# Side-chain swaps in a minibinder against a Caulobacteraceae YdhG-like domain-containing protein

Target, the YdhG-like protein or one domain of it: MAEPKTQPTDADPVAFLDAKAPEKMRADAQTLLRLFAEVTGEPPVVWGTSLIGFGRYTYLSGNTTVQWPLSAFAVRSAALTLYVLASASEQADHLARLGKHTTGGGCLYIKRLSEVDVDVLREIIATAFGLMTARHLSS

Starting binder, 67 residues: DPIVRRFLDFFRRMVREHPDAEAQMAAHMLGFARLPELRAETDPERRRRLARLMVREMREARRRFAQ

Predicted structure:
């Protein structure tokens, strides 16, 4: 049984985002990095080639111990992708107050942070991180 | 419990078959966020409905990353 391809790295998250983010999204990507770190209380870690993760948990897959981030975001060409909507219904009041966004498949997509209420975004990140932490502490 | 087992089998297949780290992150989040609720639900019908919801959410995530 093989480990997942996506593993934590020693890459500098600030430099990684500067290299990866489109020019017009770089400032927002760095702001999001700080926001996740502040809200979760975890240091950012680059996972594989695309994810900025915060916190870790482990589980067994067959005989292999797997590590995975508790919370994460990625920068894609069209939007910031935040992995914070395990169920959109659990965040519905926050999403109604957030500002301009789209959602799908457990992801929150934001094009520009200037189009959202950052205090509401902090609440969304905190709620998502708390849910993931509680799931893994209770198992 | 066969409902929880079927969900876990689906989750493992989803993660194994989708190499994109972003899709794997979405699947981990969706699968583990609701698993305690699924395990705690004692009514078989509500458990089945919850399990179907979890599968639907993971399939939606997969479609987003197939683009």
């Amino acid at each position: 049984m093989a480990e997942p391809k996506t593993q934590p790295t020693d890459a500098d998250p600030v430099a990684f985002l500067d290299a990866k983010a489109p020019e017009k999204m770089r400032a927002d990507a760095q702001t999001l990095l700080r926001l996740f770190a502040e809200v979760t209380g975890e240091p950012p870690v680059v996972w594989g080639t695309s994810l900025i993760g915060f916190g870790r948990y482990t589980y067994l897959s067959g005989n292999t111990t797997v590590q995975w981030p508790l919370s994460a975001f990625a920068v894609r060409s069209a939007a910031l992708t935040l992995y914070v909507l395990a169920s959109a219904s659990e965040q519905a009041d926050h999403l109604a107050r957030l500002g301009k966004h789209t959602t799908g498949g457990g992801c929150l997509y934001i094009k520009r942070l200037s189009e959202v209420d950052v205090d509401v975004l902090r609440e969304i990140i905190a709620t998502a991180f708390g849910l993931m932490t509680a799931r893994h502490l209770s198992s | 419990d066969p409902i929880v087992r079927r969900f876990l089998d689906f989750f493992r297949r989803m993660v194994r078959e989708h190499p994109d780290a972003e899709a794997q992150m979405a699947a981990h989040m969706l699968g583990f966020a609701r698993l305690p609720e699924l395990r705690a639900e004692t009514d078989p019908e509500r458990r089945r409905r919850l399990a179907r919801l979890m599968v639907r959410e993971m399939r939606e995530a997969r479609r987003r990353f197939a683009q």

The target site comprised a strand surface rich in nonpolar and aromatic side chains (Leu51, Tyr57, Trp68, Tyr83, Tyr109), which also held Ser50 and Arg76. Loops contributed Lys5, Thr6, Ala86, Gly105 and Gly106, and helical positions included Met132, Arg135 and His136. All structures and binding changes came from computational prediction, not measurement.

Trial 1. Glu22, in binder helix 2, was swapped to Ser. Its original contacts were unknown, since the starting design could not be placed reliably on the target. The variant behaved as a greatly improved binder in the prediction and became the running best. Ser22 hydrogen-bonded through its backbone to target Ser50 and Tyr83, and through its side chain to Ser50 and Arg76. A small hydroxyl side chain probably let the helix approach more closely than glutamate had.

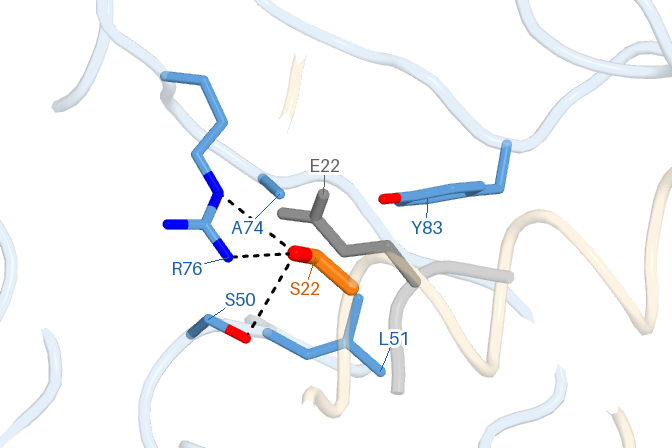
Glu22 to Ser, with the old side chain in gray, the new one in orange, and target residues including Ser50, Arg76 and Tyr83 in blue. The close-ups each come from a single predicted structure, whose polar contacts are dashed; the text follows the consensus of the predictions, so the two can differ.

Trial 2. Met25 in helix 2, which lay against target Leu51, Trp68, Ala72 and Tyr83, was swapped to Glu. Incorporating this swap was predicted to reduce affinity sharply, and Met25 was kept. No reliable binding arrangement emerged, probably because burying a carboxylate in this nonpolar patch was costly.

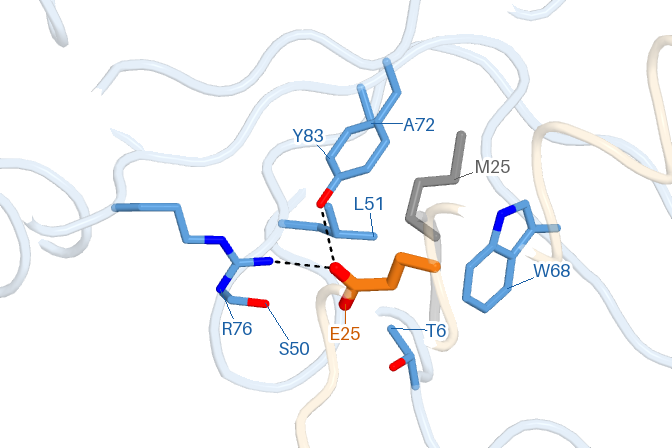
Met25 to Glu, with target Leu51, Trp68, Ala72 and Tyr83.

Trial 3. Gln24 in helix 2, which hydrogen-bonded to target Thr6 and rested against Trp68, was swapped to Glu. Given this swap, the binder was expected to bind far worse, so Gln24 stayed. The variant's placement was uncertain. Glutamate is similar in size, so the added charge or the loss of the amide's hydrogen-bond donor was the likely cause.

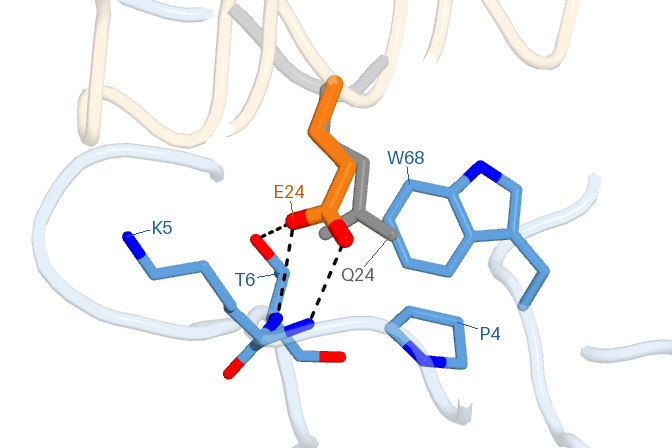
Gln24 to Glu, with target Lys5, Thr6 and Trp68.

Trial 4. Ala61 in helix 3, which only grazed target Tyr109, was swapped to Leu. The modelled interface was plausibly more stable, and the swap joined Ser22 in the running best. Leu61 also just grazed Tyr109. Binder Arg64 moved its hydrogen bond from target Thr102 to Tyr109, while binder Ser22 and His28 lost bonds to target Arg76 and Trp68, respectively. Leucine may have adjusted how helix 3 sat, but the contacts did not clearly explain the gain.

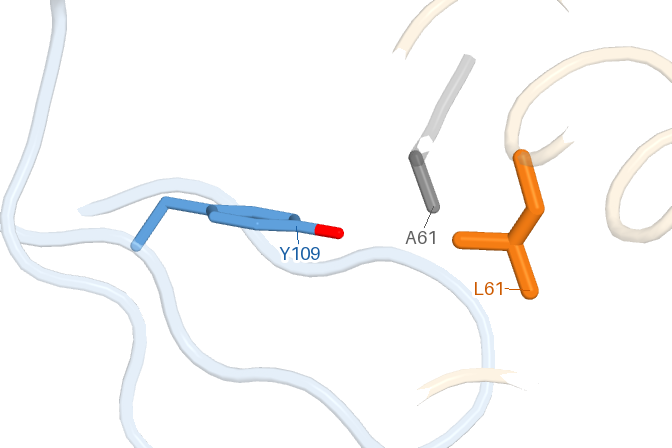
Ala61 to Leu, with target Tyr109.

Trial 5. Phe65 in helix 3, which leaned on target Arg76, was swapped to Tyr. The predicted change in binding was negligible, and the running best retained Phe65. Tyrosine made the same contact, suggesting that the ring sufficed and the hydroxyl added little.

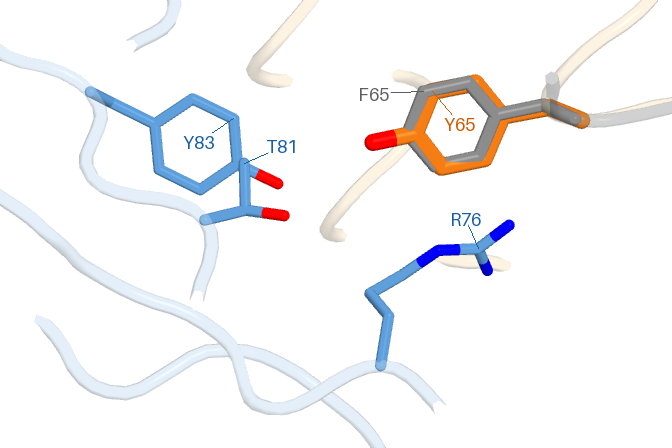
Phe65 to Tyr, with target Arg76, Thr81 and Tyr83.

Trial 6. Phe32 in helix 2 was swapped to Gly. It had contacted target Ala86, Met132 and His136, and its backbone had hydrogen-bonded to Arg135. The variant behaved as a severely compromised binder in the prediction and was dropped. Gly32 only brushed Arg135, and binder Ala21 and Met29 lost packing, although Val15 and Gln24 gained contacts. Removing the side chain probably left this patch uncovered, and glycine may also have loosened the helix.

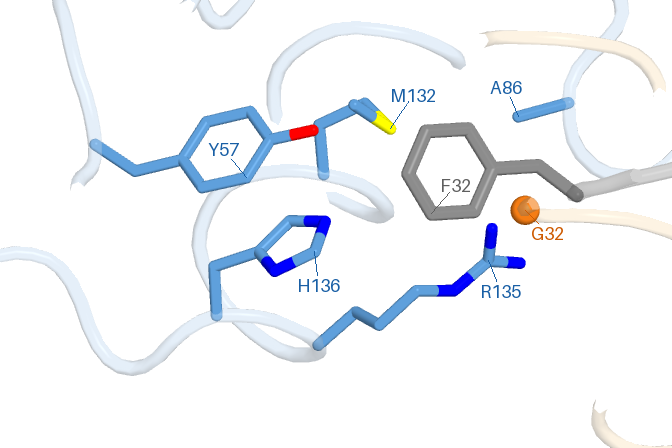
Phe32 to Gly, with target Ala86, Met132, Arg135 and His136.

Trial 7. Glu57 in helix 3, which sat against target Gly105, was swapped to Asp. Incorporating Asp was predicted to reduce affinity greatly, and Glu57 remained. Asp57 kept the charge but scarcely reached Gly105, suggesting that glutamate's extra methylene helped span the gap to this loop.

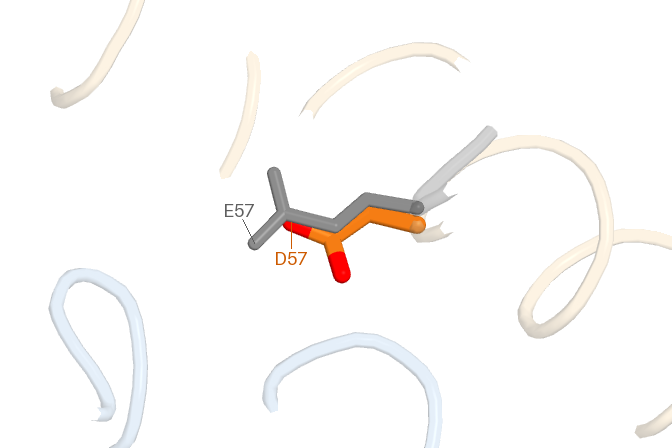
Glu57 to Asp, with the old binder laid onto the new pose and no target residue near enough to draw.

Trial 8. Met25, now nestled against target Leu51, Trp68 and Tyr83, was swapped to Trp. With this swap, the binder was expected to bind far worse, and it was not adopted. The variant had no dependable placement. Taken with trial 2, this suggested that the patch favored a nonpolar side chain but could not accommodate a bulky, rigid indole.

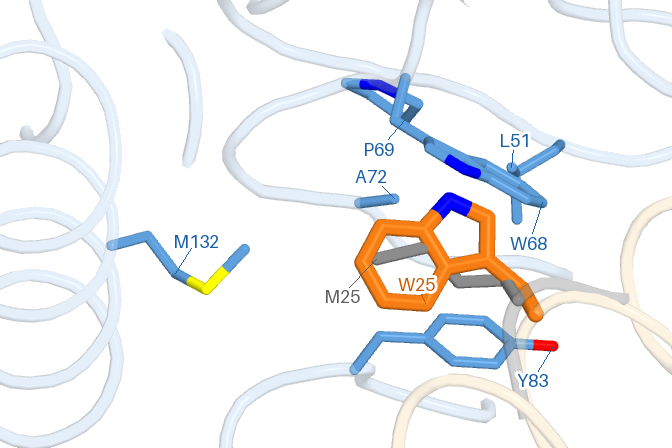
Met25 to Trp, with target Leu51, Trp68, Pro69 and Tyr83.

Trial 9. Leu61, in marginal contact with target Tyr109, was swapped to Phe. The modelled interface appeared much less stable, so Leu61 was kept. Phe61 made no consistent target contact, and binder Glu57 lost its packing against target Gly105, though binder Ser22 and Met25 gained contacts. Since leucine outranked both alanine and phenylalanine, an intermediate size may have positioned helix 3 best.

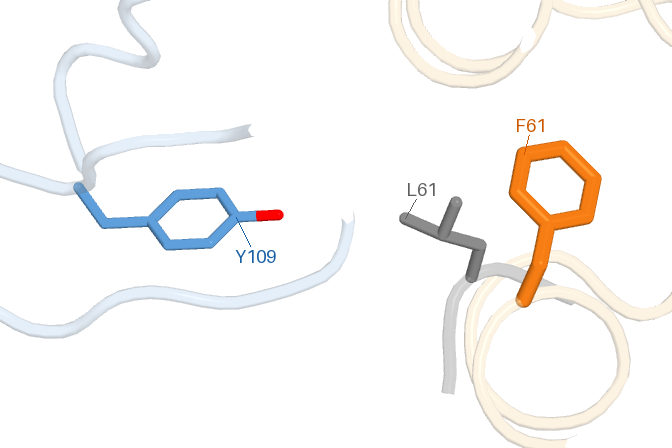
Leu61 to Phe, with target Tyr109.

Trial 10. Arg34 in helix 2, which lightly touched target Ala88 and Gly105, was swapped to Ala. The predicted change in binding was a large decrease, and Arg34 stayed. The variant could not be positioned with confidence. Such faint contacts did not explain the loss; arginine may have contributed through its charge or by supporting the binder's fold.

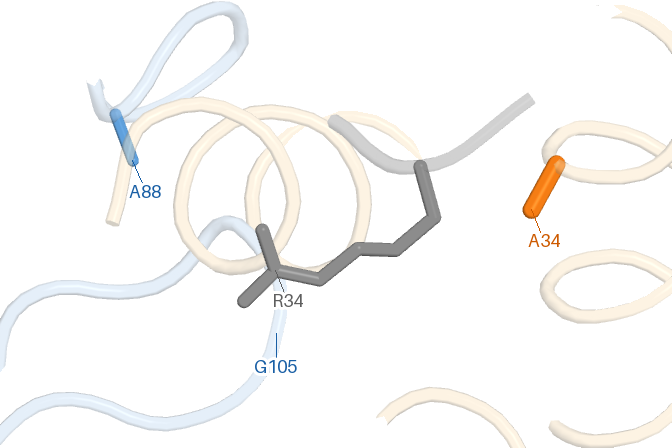
Arg34 to Ala, with the variant laid onto the earlier design's pose beside target Ala88 and Gly105.

Trial 11. Pro36 in helix 2, which had no persistent target contact, was swapped to Glu. The variant behaved as a much poorer binder in the prediction and was set aside. Glu36 formed a salt bridge with target Arg135, and other contacts appeared, but binder Met29 and Glu57 lost packing against target Val84 and Gly105, respectively. Proline may have maintained a local backbone shape that mattered more than the added charge pair.

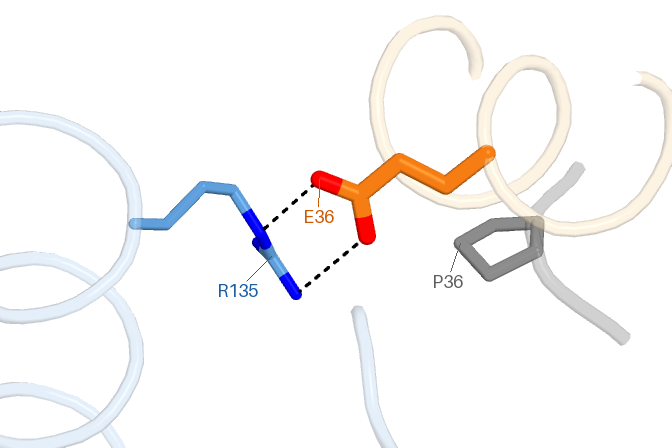
Pro36 to Glu, with target Arg135.

Trial 12. Ala26 in helix 2, which skimmed target Tyr83 and Cys107, was swapped to Met. Incorporating Met was predicted to cut affinity steeply, and Ala26 was retained. No trustworthy bound arrangement resulted. The helix probably passed too close to the target here to admit a long side chain.

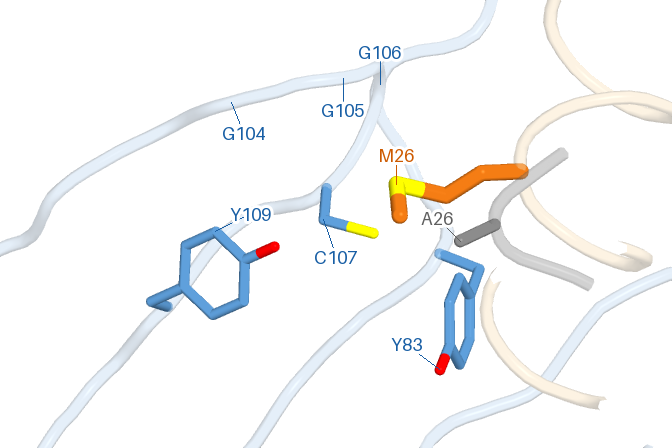
Ala26 to Met, with target Tyr83, Gly106 and Cys107.

Trial 13. Leu30 in helix 2, which brushed target Gly105 and Gly106, was swapped to Thr. Given Thr30, the binder was expected to bind much more weakly, so Leu30 stayed. Thr30 settled against Gly105, and binder Ser22, Met25 and Ala33 gained contacts, none of which explained the decline. The polar, beta-branched threonine may have destabilized the helix or the binder's internal packing.

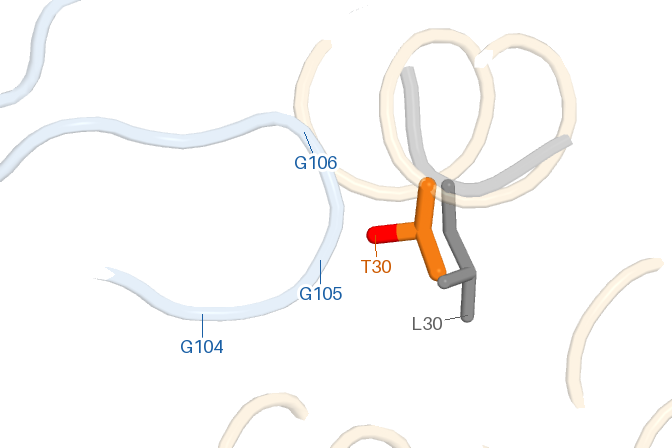
Leu30 to Thr, with target Gly104, Gly105 and Gly106.

Trial 14. Phe32, still against target Ala86, Met132 and His136 with its backbone hydrogen-bonded to Arg135, was swapped to Glu. The modelled interface was plausibly more stable, and this variant became the running best. Glu32 kept the Met132 contact and the backbone bond, adding a salt bridge to Arg135 and a hydrogen bond to His136. Among other shifts, binder Phe11 replaced Gln24 against target Trp68, and binder Ser22 regained its bond to target Arg76. Glutamate probably preserved some of the packing that glycine lacked while complementing polar groups that phenylalanine could not.

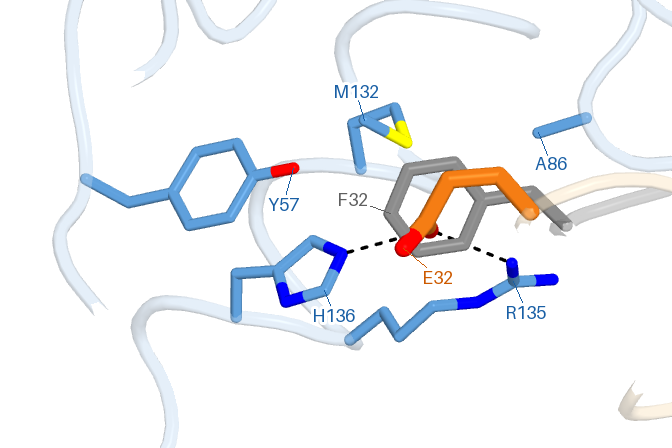
Phe32 to Glu, with target Ala86, Met132, Arg135 and His136.

Trial 15. Arg64 in helix 3, which lay against target Tyr109, was swapped to Gln. The predicted change in binding was a decrease, and Arg64 was kept. Gln64 hydrogen-bonded to Tyr109 instead, which apparently did not make up for the contact between a long, cationic side chain and the aromatic residue.

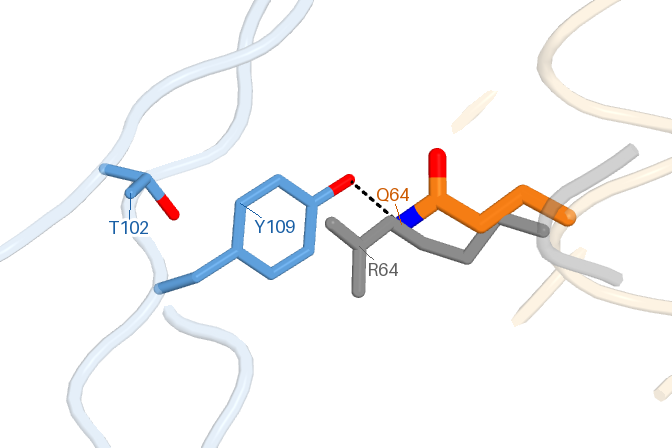
Arg64 to Gln, with target Thr102 and Tyr109.

Trial 16. Glu32, which engaged target Met132, Arg135 and His136, was swapped to Asp. The variant behaved as a weaker binder in the prediction, and Glu32 remained. Asp32 kept all those interactions and also touched target Ala86, so its own contacts did not explain the result. Elsewhere, alongside some gains, binder Phe11 lost target Trp68 and binder Gln24 lost target Lys5. The shorter side chain may have shifted the binder in reaching the same partners.

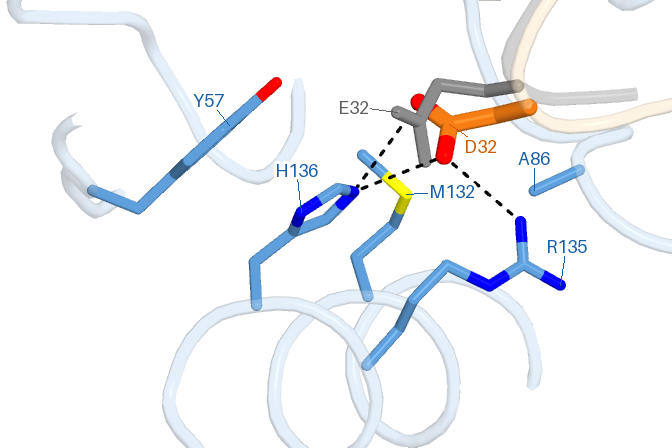
Glu32 to Asp, with target Ala86, Met132, Arg135 and His136.

The best design overall came from trial 14 and combined Glu22 to Ser, Ala61 to Leu and Phe32 to Glu. It had a confidently modelled interface and was predicted to bind far better than the start.

Final binder: DPIVRRFLDFFRRMVREHPDASAQMAAHMLGEARLPELRAETDPERRRRLARLMVREMRELRRRFAQ

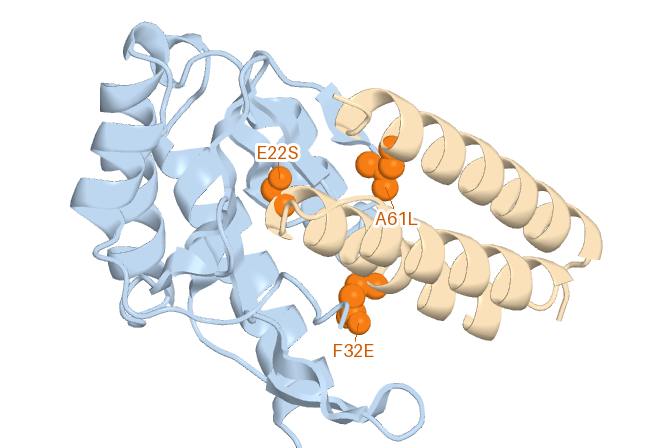
The final complex, with the target in pale blue, the binder in pale orange and the side chains that differ from the start as orange spheres.

The predictions favored an interface carried mainly by binder helix 2. Its preferred side chains were a small, hydrogen-bonding Ser22 near target Ser50 and Arg76, a neutral Gln24 beside target Thr6, and a flexible, nonpolar Met25 against target Leu51, Trp68 and Tyr83. Farther along, they favored a small Ala26, and a Glu32 offering both length and negative charge toward target Arg135 and His136. Binder helix 3 did best with Glu57 reaching target Gly105, a medium-sized Leu61 and Arg64 near target Tyr109, and either Phe or Tyr at position 65 against target Arg76.

The predictions disfavored glutamate at binder positions 22, 24 and 25, added bulk at 25 and 26, phenylalanine at 61, glycine at 32, and shorter side chains at 32, 57 and 64. They also favored keeping binder Leu30, Arg34 and Pro36, where the swaps tried were costly even though these residues made little or no contact with the target.